Shaping a minibinder for a bacterial DUF5615 protein

A phenylalanine on one of the target's helices offers its ring to the binder, amid charged side chains and neighboring strands. The target is a bacterial DUF5615 domain-containing protein, and the binder is a 92-residue minibinder that meets it with two helices. All structures and outcomes here are computed predictions, not experimental findings.

Target sequence: MRILTNENIPTAAVEALRSAGHDVVAVGAVARGSSDKMVLQLAVQENRLLLTFDKDFGELAFGDLHATAGVILLRISARSPSAVADMVVRAIARRDDWGGHFSVIDDTQTRMTALPKRG

Starting binder: PPERLNELFRRAFRRFMDNWDDMEDEYERRRARRRRAPPPPPPPPPPPPPPPPADERDTEYLYDQLFENFQEMLDAVEEEEEREERRRRRAS

Here is the predicted structure of the unmutated complex.
Amino acid sequence: MRILTNENIPTAAVEALRSAGHDVVAVGAVARGSSDKMVLQLAVQENRLLLTFDKDFGELAFGDLHATAGVILLRISARSPSAVADMVVRAIARRDDWGGHFSVIDDTQTRMTALPKRG
Amino acid sequence: PPERLNELFRRAFRRFMDNWDDMEDEYERRRARRRRAPPPPPPPPPPPPPPPPADERDTEYLYDQLFENFQEMLDAVEEEEEREERRRRRAS
């Protein structure tokens, strides 16, 4: 999968996703402090699934920008980098229909809904 | 107009996340109260094994309902967009 992570995603999770064979761009490593709008635009431009803890990306994806590759919002209780990495790698591996969806991953399940198609 | 539809979608999402955050805050308050609780009284005679704690299943159910309501709001906005498109075609 082509993935973009924003700055709040631990480096351990980025590394685990890359080890699982995903093509990951980590904005926190190269563009710290970028606005949420710029980050989402980059994900759209490069057709990357956006992985984030920040609900503001959901608001942008439903309001102003069409995140065609999808947005994943994490609502997990794990806080250690290794726990986050383990949960994220397992959750992403369970399905391949992330594109065009807004998804919420919590400790027990994934909930998905299609992003609006406009235009 | 597209700006109006974008605002409706944004409001649906904002309401969804406000409700989600409220549930997380309430869950954390219940958890904090349990950590402060005095020691429980001596246990009664052993009952049959209990089902899973009801508050965990109730929380999961409430998140499911919240997400379903969100999807219904999104569907309603999309249906309004389709009705507007049909009206424009009839006006030609």

That phenylalanine is target F62. Substitutions are always in the binder, and each trial is compared with the best design so far.

Does R10I+F13P+F16M+E24Q make the binder less effective? In its first helix, R10 pairs with target D64, F13 lies against target G58, E59, F62 and F102, F16 touches target V104, and E24 grazes target R75. Yes, it is predicted to be far less effective, with no reliable pose. Proline disrupts helices and may contribute, but no substitution is isolated.

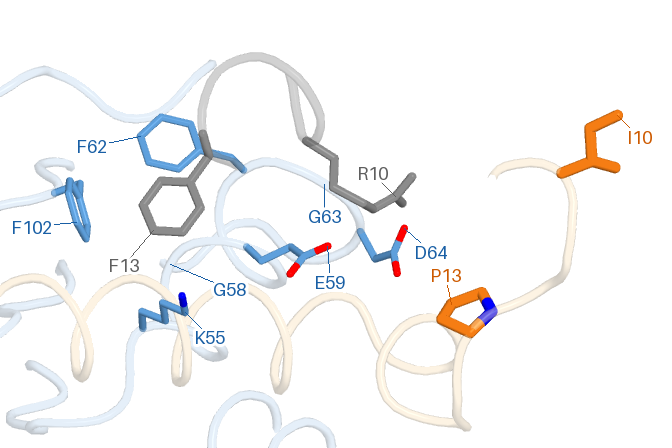
F13P and R10I overlaid on the earlier pose near target E59, F62 and D64, with old side chains gray, new ones orange and target residues blue. Only one of the repeated predictions is pictured each time, with dashes for its possible hydrogen bonds; the description keeps to bonds found in a majority of the models.

If we swap in F9S+D18N+D64G+L74A, does the binder hold on differently? Binder F9 and L74 both rest on target F62, binder D64 pairs with target R111, and binder D18 has no steady partner. Yes, its predicted hold is far weaker, and its placement uncertain. Smaller side chains plausibly uncover F62, while glycine forfeits a salt bridge.

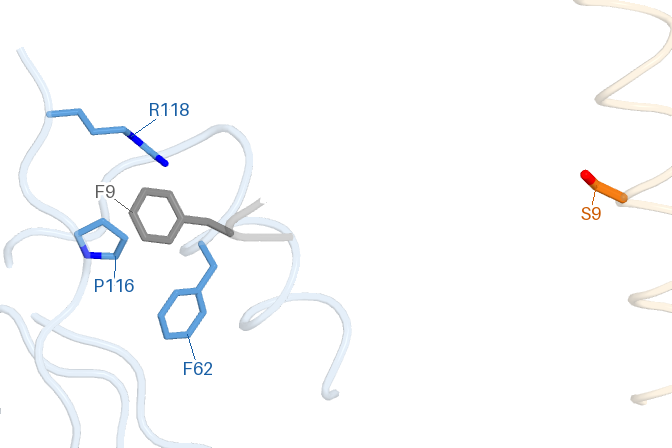
F9S overlaid on the earlier pose beside target F62, P116 and R118.

What follows from R10H+D21N+E60S+F70M? Binder R10, D21 and E60 form salt bridges with target D64, K55 and R111 respectively, while binder F70 meets target F62, F102 and T113. Predicted binding is greatly reduced, and no dependable complex emerges. Losing charge pairs and a ring together leaves the cause open.

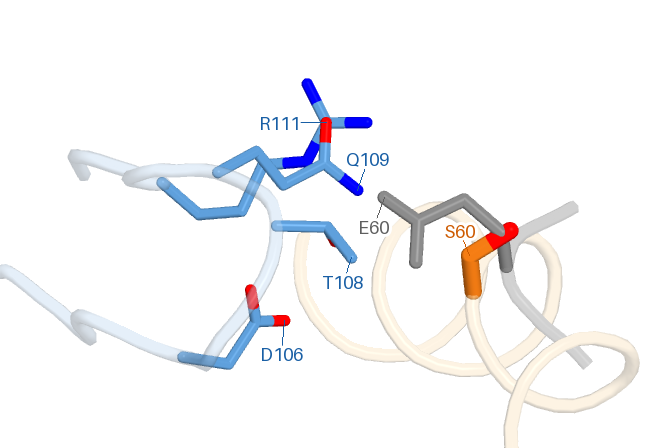
E60S near target D106, T108, Q109 and R111.

How does F9Y+F13Y+E60D+L74E affect affinity? Binder F9, F13 and L74 surround target F62, and binder E60 hydrogen-bonds to target T108 and Q109. Predicted affinity falls sharply, with no trustworthy pose. A carboxylate at position 74 may sit poorly against F62, though this group cannot establish that.

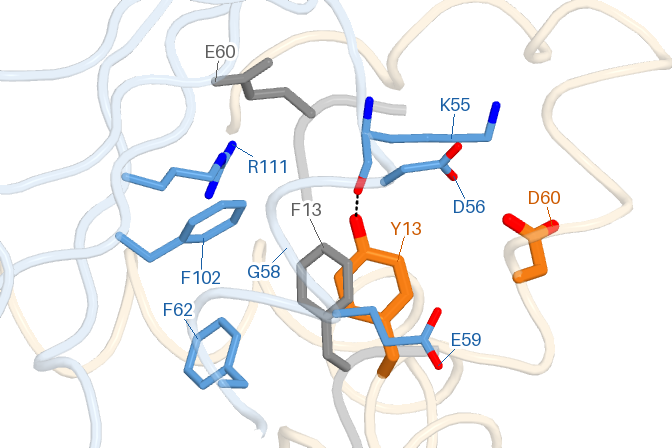
F13Y and E60D with target K55, E59, F62, F102 and R111.

Does F13L+D18Y damage binding? Binder F13 covers the patch around target G58 and F62, whereas binder D18 makes no lasting contact. It does: modelled binding suffers badly, and the pose is unresolved. Leucine is the likelier cause, since it may not cover that patch as a flat ring does.

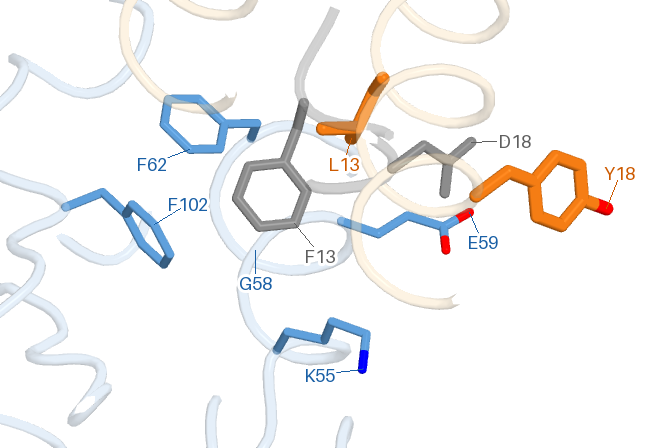
F13L and D18Y with target G58, E59, F62 and F102.

Does Q71N leave the binder less effective? Q71, in its second helix, hydrogen-bonds to the backbone of target M112 and leans on target T113. Yes, it is predicted to be less effective. N71 hydrogen-bonds to T113 instead of packing there. Elsewhere, contacts are gained and lost, including the loss of binder N6's bond to the target G63 backbone. The shorter side chain probably shifts the fit.

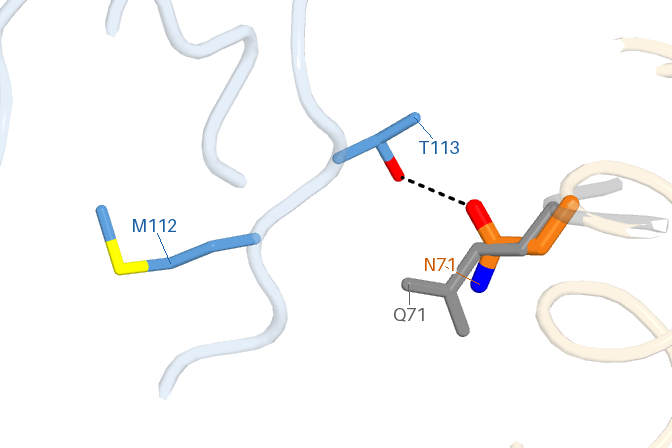
Q71N beside target M112 and T113.

With F9W+F16W+E60D+E78M, does the grip change? Binder F9 touches target F62, P116 and R118, binder F16 meets target V104, binder E60 pairs with target R111, and binder E78 has no regular partner. Yes, the modelled grip is far poorer, without a convincing pose. Tryptophans may crowd the interface, or aspartate may reach poorly.

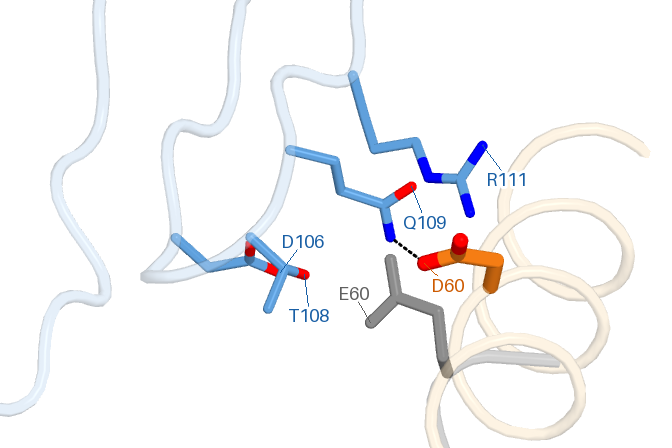
E60D near target D106, T108, Q109 and R111.

What is the consequence of M17Y? Binder M17, in the first helix, nestles against target K55 and L73. Binding is predicted to be much reduced, and the binder cannot be placed reliably. This lone substitution suggests that a flexible methionine fits where a broad, rigid ring does not.

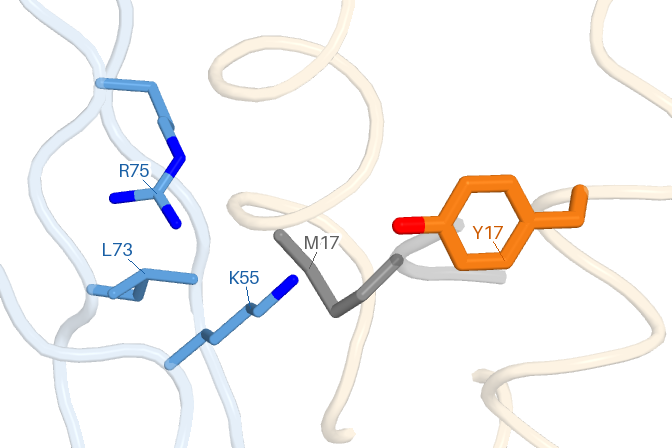
M17Y overlaid on the earlier pose near target K55, L73 and R75.

What does E81D do to affinity? Binder E81, in the second helix, only brushes target R118. There is no discernible effect on predicted affinity. D81 has no steady contact, and binder L74 slips off target T113. The position seems peripheral, and the starting design stays in place.

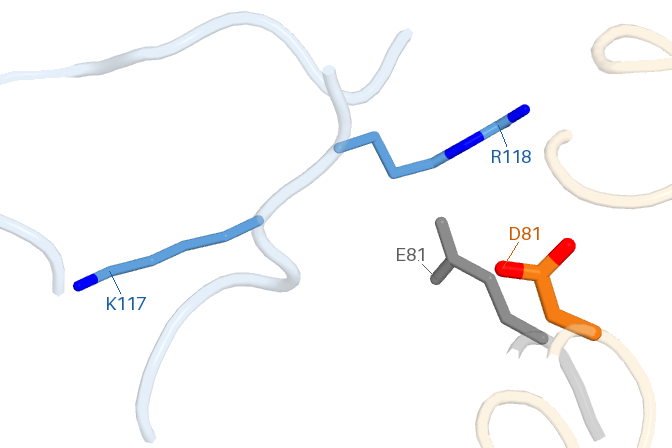
E81D near target K117 and R118.

Does F13Y alone harm binding? Binder F13 sits against target G58, E59, F62 and F102. It doesn't; predicted binding improves, making this the best design so far. Y13 keeps those contacts, rests on target K55 and hydrogen-bonds to its backbone. The hydroxyl probably adds an anchor without sacrificing the ring's fit.

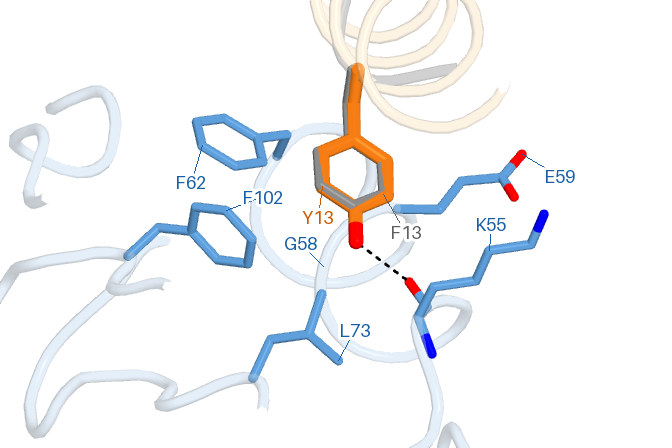
F13Y among target K55, G58, E59, F62 and F102.

Does N6L+R10K+Y13D+F16I render the binder less effective? Binder N6 hydrogen-bonds to target G63 and R118, and binder R10 lies along target E59 and G63. Binder Y13 spans target K55 to F62, while binder F16 skims target F102 and V104. Yes, it is expected to be far less effective, with no credible pose. Aspartate removes the ring and may repel target E59, though the other substitutions could also matter.

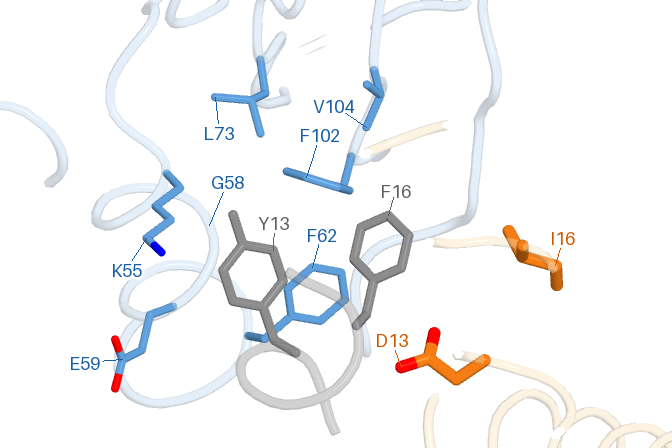
Y13D and F16I overlaid on the earlier pose near target K55, E59, F62 and V104.

If we introduce F9M+R10L+Y13Q+M17H, is the hold any different? Along the binder's first helix, F9 touches target F62 and P116, R10 target E59 and G63, Y13 target K55 and F62, and M17 target K55 and L73. Yes, the predicted hold is much weaker, and no pose is dependable. Replacing this whole stripe probably spoils its nonpolar packing.

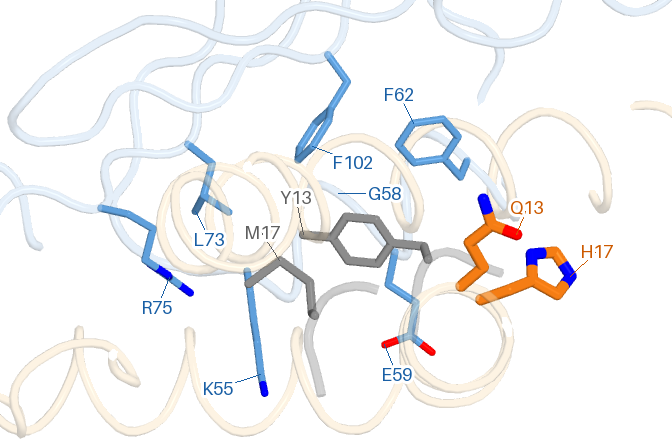
Y13Q and M17H overlaid on the earlier pose near target K55, F62 and L73.

What comes of F9Y by itself? Binder F9 rests on target F62 and P116. Predicted binding is essentially unaltered, so the substitution is not adopted here. Y9 keeps both contacts and also meets target R118. Either ring seems to serve, and the hydroxyl finds no hydrogen-bond partner on the target.

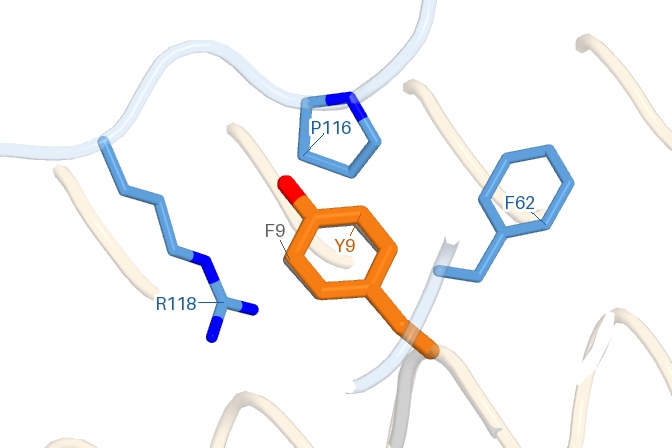
F9Y beside target F62, P116 and R118.

How does affinity respond to F70M? Binder F70, in the second helix, presses against target F62 and F102. Computed affinity drops steeply, and the pose becomes uncertain. Methionine is also hydrophobic, so ring shape probably matters here. This substitution could by itself explain the earlier result with R10H+D21N+E60S+F70M.

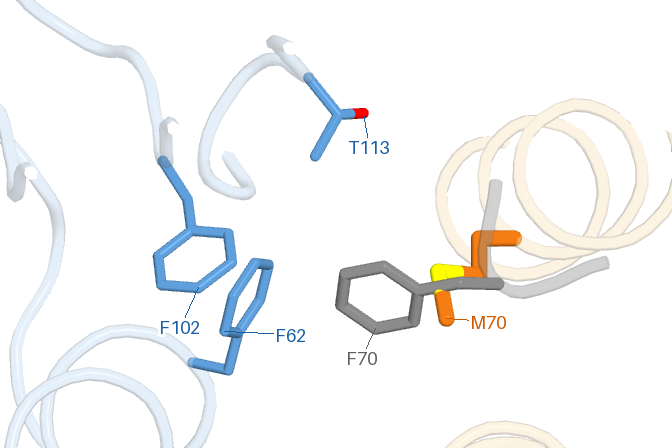
F70M overlaid on the earlier pose near target F62, F102 and T113.

Does F9Y+P49Q+E60N+Q71K hurt binding? Binder F9 meets target F62 and P116, and P49 lies in a binder loop without steady target contact. Binder E60 pairs with target R111 but sits near the like-charged target D106, while binder Q71 contacts target M112 and T113. It doesn't; modelled binding improves, and all these substitutions join Y13 in the best design so far. Y9 keeps the same partners, Q49 stays unengaged, and K71 retains the T113 packing without the M112 bond. N60 hydrogen-bonds to target T108, Q109 and R111. Relieving repulsion from D106 may help, but no single substitution can be credited.

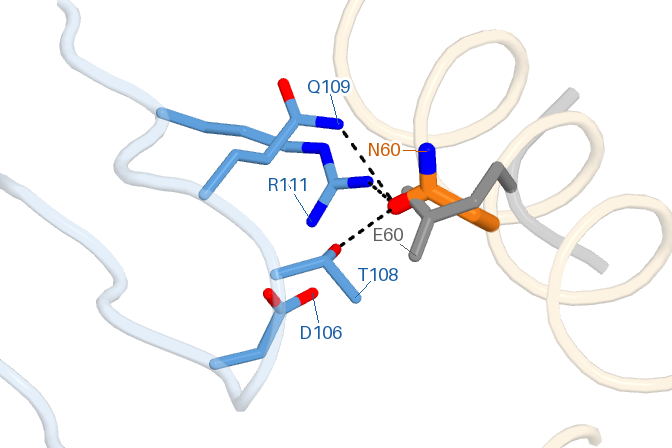
E60N among target D106, T108, Q109 and R111.

Does L5I+E56W make the binder less effective? Neither L5 in its first helix nor E56 in its second touches the target steadily. No, it is predicted to be more effective, and both substitutions are kept. Neither new residue makes a lasting contact, and binder D64 loses its hydrogen bond to target Q109. The contacts do not explain this gain.

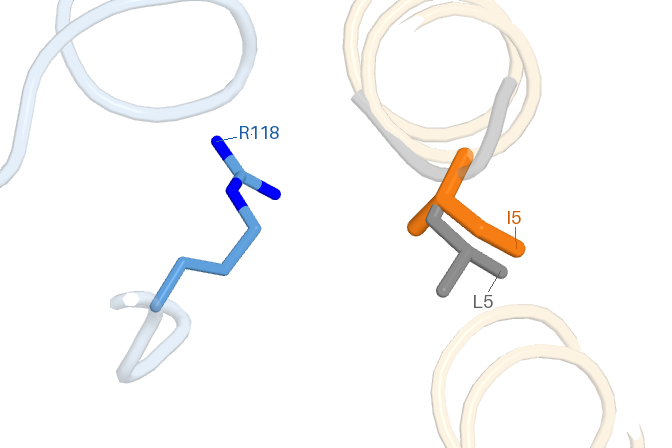
L5I with target R118.

The best design overall carries L5I+F9Y+F13Y+P49Q+E56W+E60N+Q71K. It is predicted to bind far better than the start, with a confidently modelled interface.

Final binder: PPERINELYRRAYRRFMDNWDDMEDEYERRRARRRRAPPPPPPPPPPPQPPPPADWRDTNYLYDQLFENFKEMLDAVEEEEEREERRRRRAS

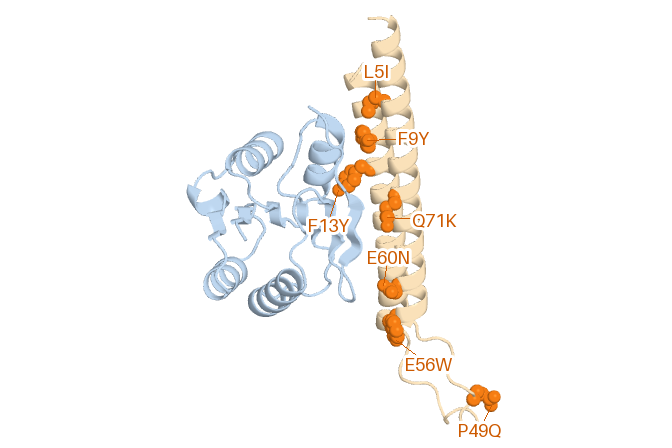
The whole final complex, with the target pale blue, the binder pale orange and side chains that differ from the start as orange spheres.

The predictions favor a binder that surrounds target F62 with aromatic rings at positions 9, 13 and 70, backed by leucine at 74. Tyrosine is preferred at binder position 13, where it reaches the target K55 backbone, while phenylalanine or tyrosine suits 9. Phenylalanine outperforms methionine at 70, and methionine outperforms tyrosine at 17.

Around this core, the modelled interface keeps binder W20 against target R75 and V104, and binder F67 along target R111 to T113. Binder R10, R14, D21 and D64 pair with target D64, E59, K55 and R111 respectively, although none is tested alone. With less certainty, the predictions favor a neutral hydrogen-bonding side chain at binder position 60 and one long enough to lie on target T113 at 71. They argue against removing the rings around F62, putting a bulky ring at 17, or shortening 71 to asparagine.